A surface that mixes greasy side chains with acids and amides asks two things of a binder: cover the hydrocarbon, and leave the polar groups with either water or a new partner. This site on a PRD domain-containing protein from Enterobacterales posed that problem, with tryptophan, leucine, isoleucine and methionine lying among glutamate, aspartate and glutamine on helices and their adjoining loops.

The target sequence: MVEQRLIILRQGGVIDQDIYDNMLDVVHDLENIWLIPVHNPQGEMALTHMASAFMRSRRGEQISPLDKIVLVKIEQSELYDQIVTIHHSLIEKFAVTLHPNEEGYLLVNLYGLMLSIEKD

The starting binder, a nanobody: ELQLVESGGGLVQAGGSLTVSCAASGFTLRLRIMGWSRQAPGKERELVAYIANGASANYEDTVKGRFTISRDNAKNTLYLQMNSLKPEDTAMYYCARTINRLFEGSYWGQGTQVTVSG

Predicted starting complex, target first:
């Protein structure tokens, strides 16, 4: 599922090959190191967003930063240190430097992935 | 204050059963990767079982089928149900909280002793 979406983005020229390869490593690490399931609709959305964020950063394209009110709520979460640790481990796989305005959205996505797991 | 308090250890005959508990405070147990490790005298600590939010439980091969890890989110408590106990299961059992399956940066409790006599 998520790998198929990434293949479509690569074949359509939306993401470069190195971003695609790095995203496969991200998928592997999230499930096998951090134990966060991502082969589901929420994981698909989060990971295609991450791939696009790196491509926007490569192209010098900017987006508005995440609303500070939302960011503060995440920063005050008991999960925040864990989310930041995971995020930094994932982004260091990329040669492209992520634009700072993208980071809040990626943190929100990780937070959402971790909370959605509870629905067992 | 962050605490992990293990309890329920004791002496049990081989073939018997025992459940150990880990009461967590200062954090929400459900939101973390939680596990049990054990250490017999003179041996290295070994991971026995772990459970992640939303993931299946994982077990060391030597306990698979005999031990069951579980949690009660309402009580913020982790459990290890141990069946078909063997003398080689004798160890101090520690509850752990961590962020990854390698248990890097783990926080451990004080442990509870399980002794299995033949």
């Amino acid at each position: 599922m998520v790998e198929q979406r990434l293949i479509i983005l690569r074949q359509g020229g939306v993401i470069d090959q190195d971003i695609y390869d790095n995203m496969l490593d991200v998928v592997h690490d999230l499930e096998n190191i951090w134990l966060i399931p991502v082969h589901n609709p929420q994981g698909e959305m989060a990971l295609t967003h991450m791939a696009s964020a790196f491509m926007r950063s490569r192209r010098g394209e900017q987006i508005s930063p995440l609303d500070k009110i939302v960011l503060v709520k995440i920063e005050q979460s008991e999960l925040y240190d864990q989310i930041v640790t995971i995020h930094h481990s994932l982004i260091e796989k990329f040669a492209v430097t992520l634009h700072p305005n993208e980071e809040g959205y990626l943190l929100v996505n990780l937070y959402g992935l971790m909370l959605s797991i509870e629905k067992d | 204050e962050l605490q992990l308090v293990e309890s329920g250890g004791g002496l049990v005959q081989a073939g018997g059963s025992l459940t150990v508990s880990c009461a967590a405070s200062g954090f929400t147990l459900r939101l973390r990767i939680m596990g049990w490790s054990r250490q017999a005298p003179g041996k290295e600590r070994e991971l026995v079982a772990y459970i992640a939010n939303g993931a299946s439980a994982n077990y060391e091969d030597t306990v698979k089928g005999r031990f069951t890890i579980s949690r009660d989110n309402a009580k913020n408590t982790l459990y290890l149900q141990m069946n078909s106990l063997k003398p080689e299961d004798t160890a101090m059992y520690y509850c752990a909280r961590t962020i990854n399956r390698l248990f890097e940066g783990s926080y451990w409790g004080q442990g509870t002793q399980v002794t299995v006599s033949g």

Every structure and outcome here was predicted by computation, and none was checked in the lab. Numbering runs sequentially along each chain and follows no antibody scheme.

The starting nanobody used all three of its binding loops. CDR1 lay against the target's Glu78, Leu79, Gln82 and Glu118, and CDR2 met Leu35, Met114 and Ile117. CDR3 covered the target's Asn32 to Leu35 and reached Gln82 and Thr85. Each variant was built from, and compared with, the best design so far, called the parent.

Predicted affinity following R32Y, in CDR1, turned out higher. The binder's Arg32 had hydrogen-bonded to the target's Gln82 and to the backbone of Glu78. Tyr32 gave up those bonds and rested against Gln82, which now made a hydrogen bond with the backbone of the binder's Leu31. The ring may have helped seat the loop against the glutamine. This variant became the parent.

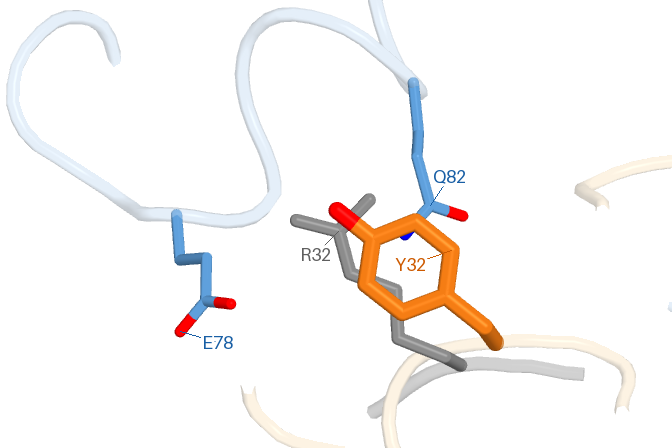
R32Y beside target Glu78 and Gln82, with the old side chain in gray, the new one in orange and target residues in blue. Throughout, dashed lines are the polar contacts of just the one model drawn; only those that persist from model to model count as bonds in the text.

After R30K+A55G+I99Y, one swap in each loop, the nanobody was predicted to bind far more tightly. Tyr99 kept the isoleucine's contacts with target Trp34, Gln82 and Thr85 and extended to Asp81, while the binder's Leu102 settled against target Ile33. Lys30 lost the arginine's salt bridge to target Glu118, and position 55 had no stable contact before or after. The tyrosine's broader face was a plausible source of the gain, though this variant could not separate the swaps. All three were carried forward.

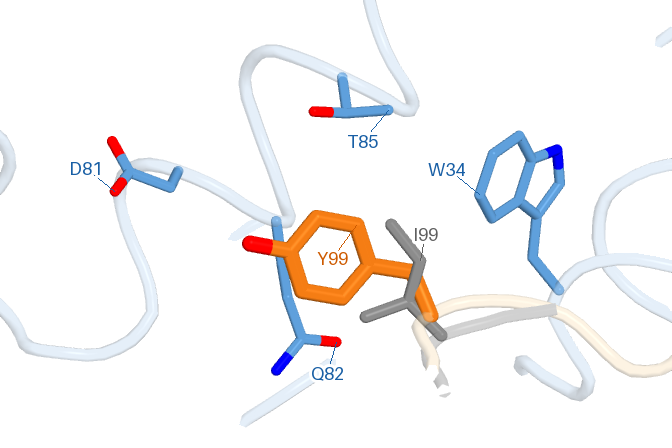
I99Y with target Trp34, Asp81, Gln82 and Thr85.

The calculations indicated that Y99L, in CDR3, strongly disfavored complex formation. Leucine still touched the target's Trp34, Gln82 and Thr85 but fell short of Asp81. Being hydrophobic was apparently not enough here, perhaps because a branched side chain cannot spread across this patch as a flat ring can. Tyr99 stayed.

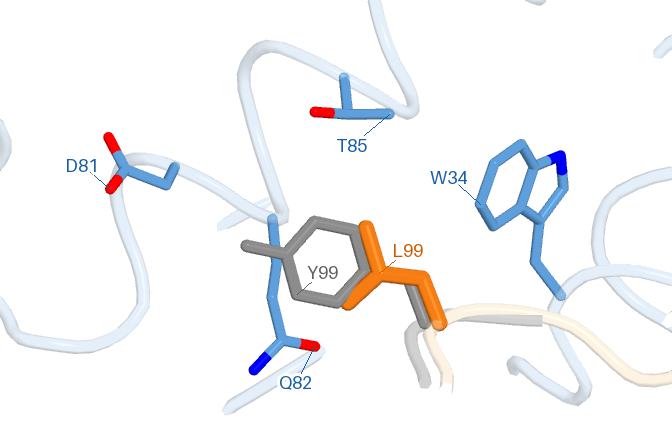
Y99L with target Trp34, Asp81, Gln82 and Thr85.

Once N53R was introduced in CDR2, the modelled interaction strengthened. In the parent, Asn53 had only grazed the target around Leu35, Met114 and Ile117 to Lys119. Arg53 lay against Met114 and Ile117 and hydrogen-bonded to Gln82 and the backbone of Trp34. Arginine's long hydrocarbon stem and hydrogen-donating tip probably suited this mix of greasy and polar partners. The swap joined the parent.

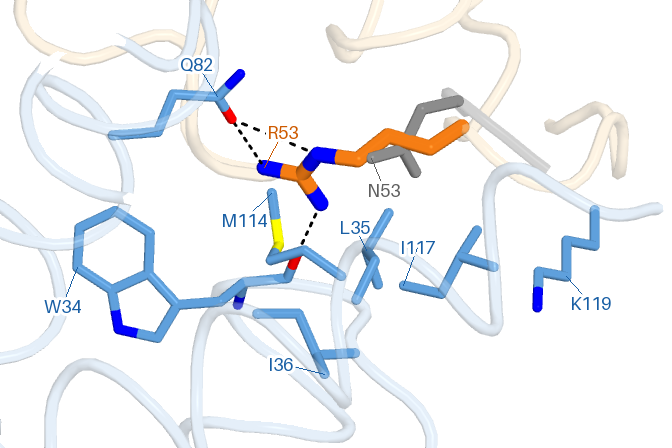
N53R among target Trp34, Leu35, Gln82, Met114 and Ile117.

Computed binding after Y99F remained comparable. Phenylanine lacks only the hydroxyl of tyrosine, and it covered the same target residues: Trp34, Asp81, Gln82 and Thr85. Set beside the leucine result, this suggested that the ring did the work and the hydroxyl added little. With nothing gained, the parent kept its tyrosine.

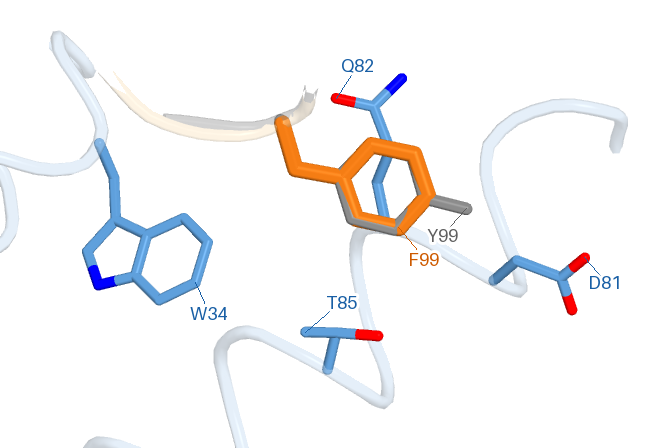
Y99F with target Trp34, Asp81, Gln82 and Thr85.

In the model, N100D in the binder's CDR3 left binding about as it was. Aspartate has nearly the shape of asparagine, and both leaned on the target's Ile33 and Trp34. That contact seemed to depend more on fit than on charge. The swap was not kept.

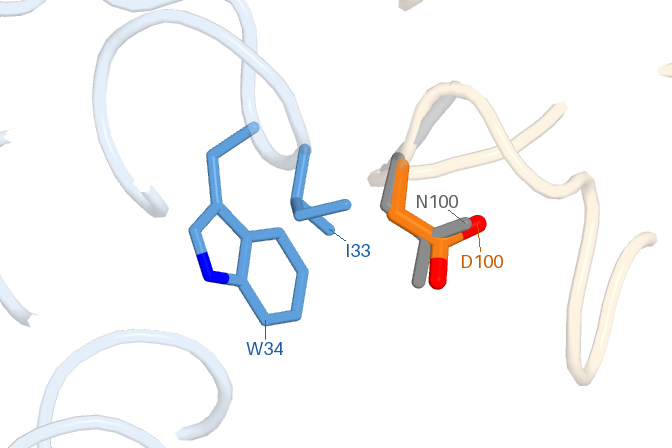
N100D beside target Ile33 and Trp34.

Predicted affinity following F27L+R53F+Y99F turned out far lower. Phe53 lay against the target's Leu35, Met114 and Ile117 but could not replace the arginine's hydrogen bonds to Trp34 and Gln82. The binder's Tyr32 also moved off target Gln82 to touch and hydrogen-bond with Glu78. Position 27, in CDR1, only brushed Glu78 either way, and Phe99 kept the tyrosine's contacts. Since Y99F alone had been neutral, suspicion fell on R53F, although F27L might have reshaped CDR1. The parent stood.

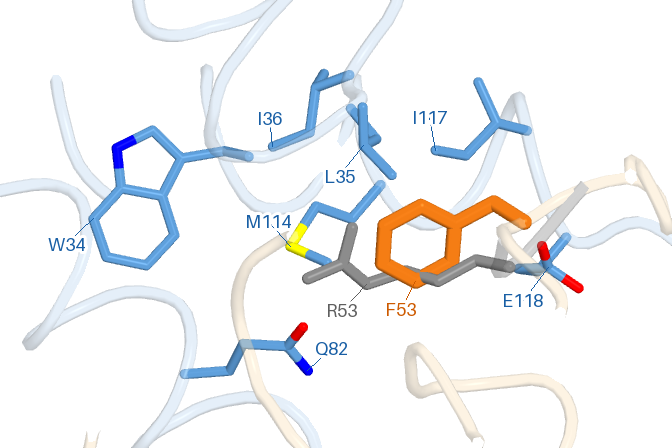
R53F among target Trp34, Leu35, Gln82, Met114 and Ile117.

After R101I, in CDR3, the nanobody was expected to bind much as before. The hydrogen bond to the backbone of target Asn32 disappeared, but isoleucine preserved the packing against target Ile33 and Leu35, along with the backbone-to-backbone bond to that Ile33. A main-chain bond needs no particular side chain, which may explain the tolerance. Arg101 was retained.

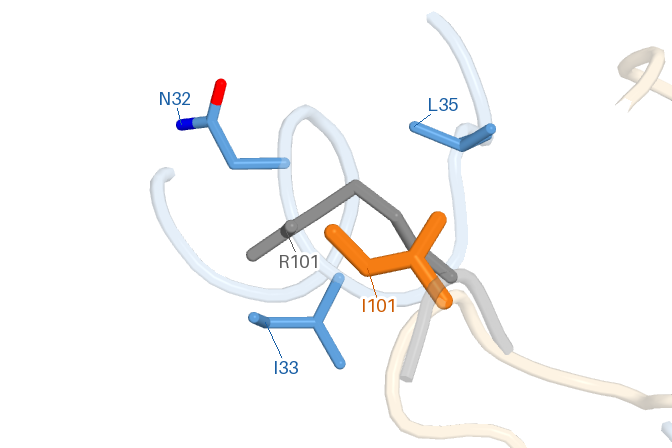
R101I beside target Asn32, Ile33 and Leu35.

The calculations indicated that L31F, in CDR1, was roughly neutral toward complex formation. Like leucine, phenylalanine sat against the target's Glu78 and Leu79 and bonded to Gln82 through its backbone. The binder's Leu102 slipped off target Ile33 with no evident net cost. Position 31 seemed to have room for a larger hydrophobe without rewarding it, and leucine stayed.

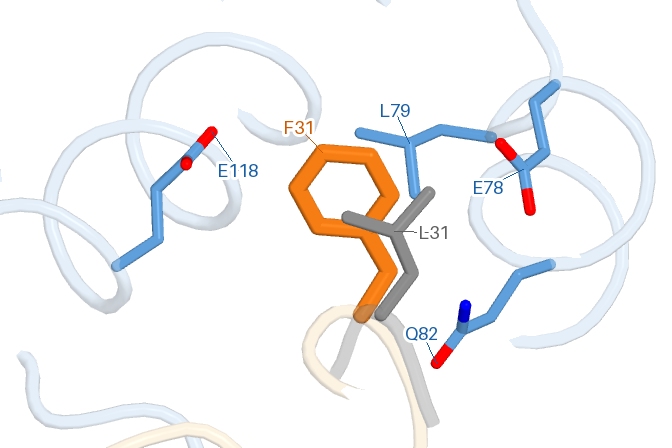
L31F with target Glu78, Leu79, Gln82 and Glu118.

Once Y99S was introduced, the predicted interaction weakened. Serine still touched the target's Trp34 and Gln82 but lost Asp81 and Thr85. The penalty was milder than with leucine, so size alone did not set the order. A new hydrogen bond from Ser99 to Gln82 may have partly made up for the missing ring. The parent was unchanged.

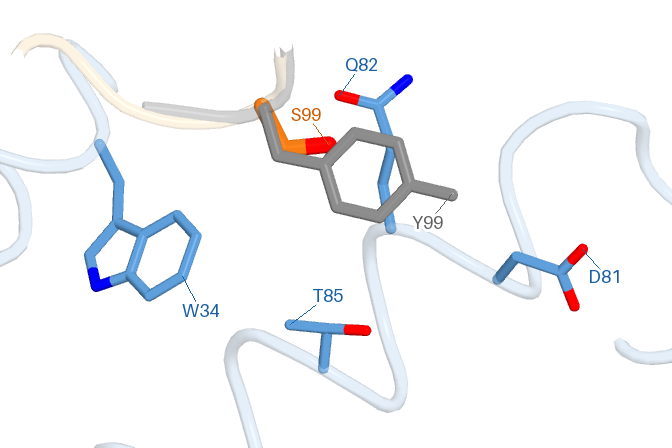
Y99S with target Trp34, Asp81, Gln82 and Thr85.

Computed binding after L31D+Y32S+G54N deteriorated sharply. The variant could not be placed reliably on the target, so its contacts were unknown. In the parent, Leu31 and Tyr32 had covered target Glu78, Leu79 and Gln82, while Gly54 in CDR2 skimmed Ile117 and Asp120. Stripping that packing from CDR1 and putting an acid near Glu78 could both have hurt, but no single swap could be blamed. None was kept.

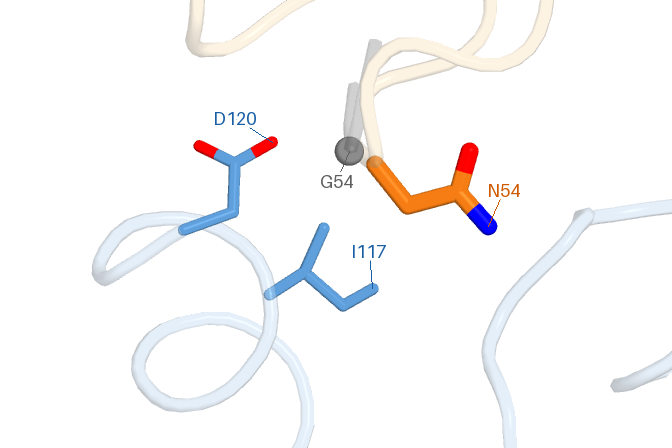
G54N near target Ile117 and Asp120, with the variant laid onto the parent's pose.

In the model, K30R+R53F+Y99L in the binder greatly weakened binding. Arg30 regained the salt bridge to target Glu118, and the binder's Ala52 closed in on target Leu35. However, Phe53 offered only packing, against target Leu79, Met114 and Ile117, and Leu99 again missed Asp81. Y99L alone had been very costly, so the share due to R53F was unclear. The restored salt bridge did not rescue the combination, which was set aside.

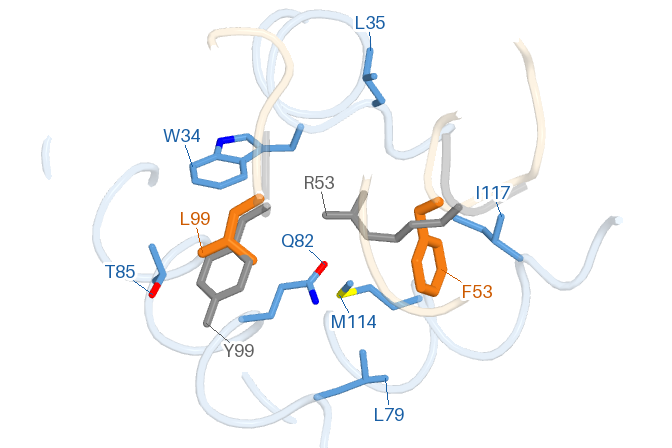
R53F and Y99L among target Trp34, Leu79, Gln82, Thr85, Met114 and Ile117.

Predicted affinity following K30N+L31N+Y99N turned out far lower, and no trustworthy arrangement of the complex emerged. Lys30 had had no lasting partner, but Leu31 had covered the target's Glu78 and Leu79, and Tyr99 the patch around Trp34. A small polar asparagine was presumably a poor substitute at those positions, though there were no new contacts to confirm it. The parent remained in place.

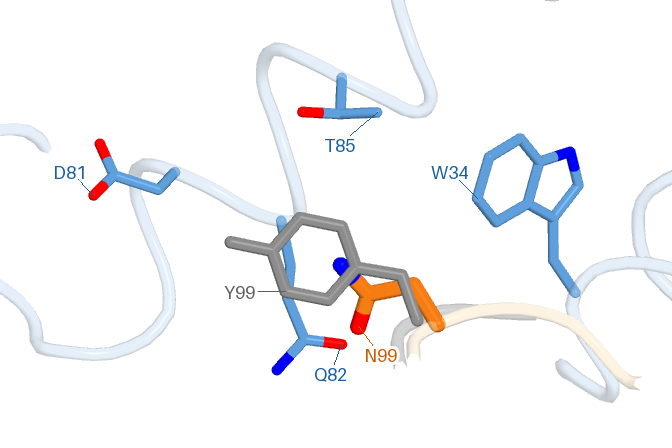
Y99N near target Trp34, Asp81, Gln82 and Thr85, with the variant laid onto the parent's pose.

After G54V, in CDR2, the nanobody was expected to bind about as well as its parent. Glycine had made only glancing contact with the target's Ile117 and Asp120, whereas valine nestled against Pro37 and Ile117. Meanwhile, the binder's Leu102 lost touch with target Ile33. These changes may have cancelled out, or each may have mattered little. Gly54 stayed.

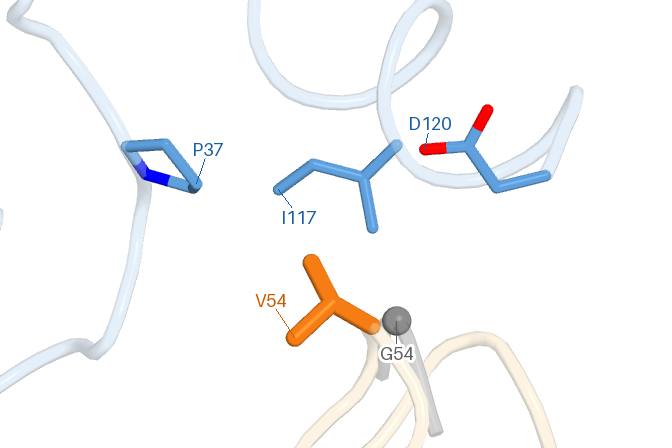
G54V beside target Pro37, Ile117 and Asp120.

The calculations indicated that L31F+R53E+Y99L strongly disfavored complex formation, and they gave no dependable pose to inspect. On their own, L31F had been neutral and Y99L very damaging. Glutamate at position 53 may have added to the harm, since it cannot donate the arginine's hydrogen bonds to target Trp34 and Gln82 and brings negative charge to an already acidic site. The variant was dropped.

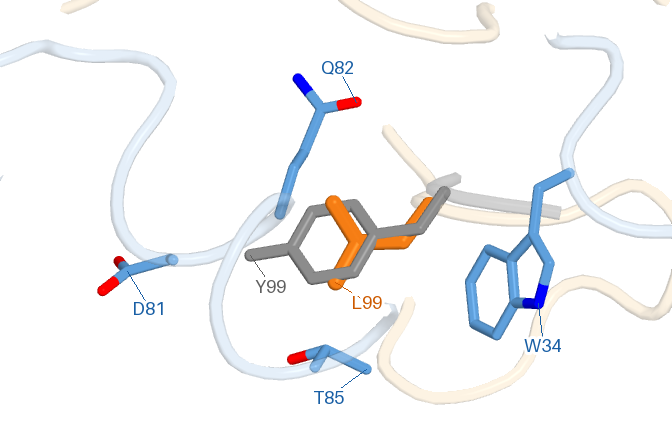
Y99L with target Trp34, Asp81, Gln82 and Thr85.

Once A52G+G55N+N100M was introduced across CDR2 and CDR3, the modelled interaction weakened greatly. Position 52 still just grazed target Leu35, position 55 lost a faint contact with Asp120, and Met100 leaned on target Ile33 and Trp34 as asparagine had. The binder's Leu102 left target Ile33, but that had also happened in neutral variants. The contacts did not explain so large a loss, although moving a glycine within CDR2 could have changed the loop's preferred shape. These swaps were not kept.

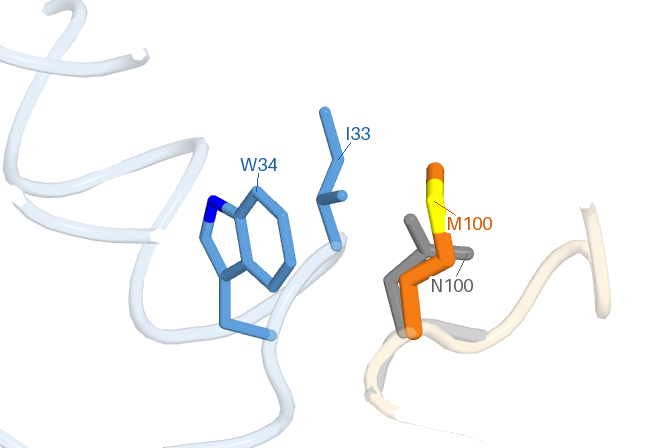
N100M beside target Ile33 and Trp34.

The best design overall was R30K+R32Y+N53R+A55G+I99Y. It was predicted to bind far better than the starting nanobody, with a confidently modelled interface.

Its sequence: ELQLVESGGGLVQAGGSLTVSCAASGFTLKLYIMGWSRQAPGKERELVAYIARGGSANYEDTVKGRFTISRDNAKNTLYLQMNSLKPEDTAMYYCARTYNRLFEGSYWGQGTQVTVSG

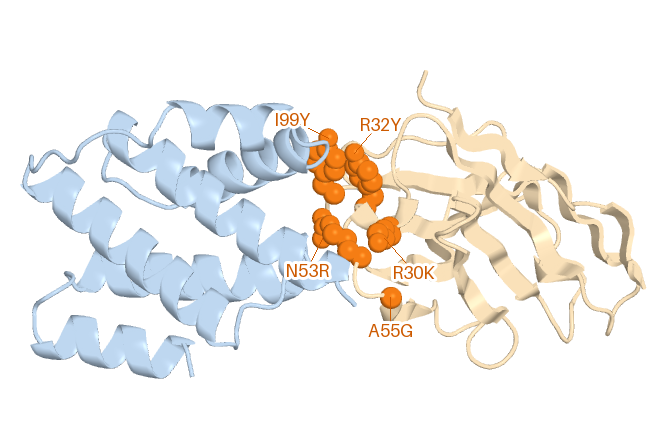
The whole final complex, with the target in pale blue, the binder in pale orange and the side chains that differ from the start as orange spheres.

The predictions favored a binder that gathered all three loops around the target's Gln82 while covering the hydrophobic residues nearby. Binder position 99 called for an aromatic ring, either tyrosine or phenylalanine, spanning target Trp34, Asp81, Gln82 and Thr85. Position 53 did best with arginine, which combined packing against target Met114 and Ile117 with hydrogen bonds to Trp34 and Gln82. In CDR1, tyrosine was preferred to arginine at 32, and either leucine or phenylalanine served at 31.

Around this core, binder position 100 accepted aspartate, 101 accepted isoleucine and 54 accepted valine, all without predicted gain. The binder's Thr28 hydrogen-bonded to target Glu78, its Ile33 and Tyr50 covered target Leu35, and its framework Arg71 formed a salt bridge with target Asp120, though no swap tested their importance.

The predictions argued most directly against replacing the ring at 99 with leucine or serine. With less certainty, because the swaps came in groups, they also disfavored phenylalanine or glutamate at 53, small polar residues at 31 and 32, and the combination A52G+G55N+N100M. They leaned instead toward side chains large enough to cover this mixed surface, with hydrogen-bond donors where the target's Gln82 and backbone offered partners.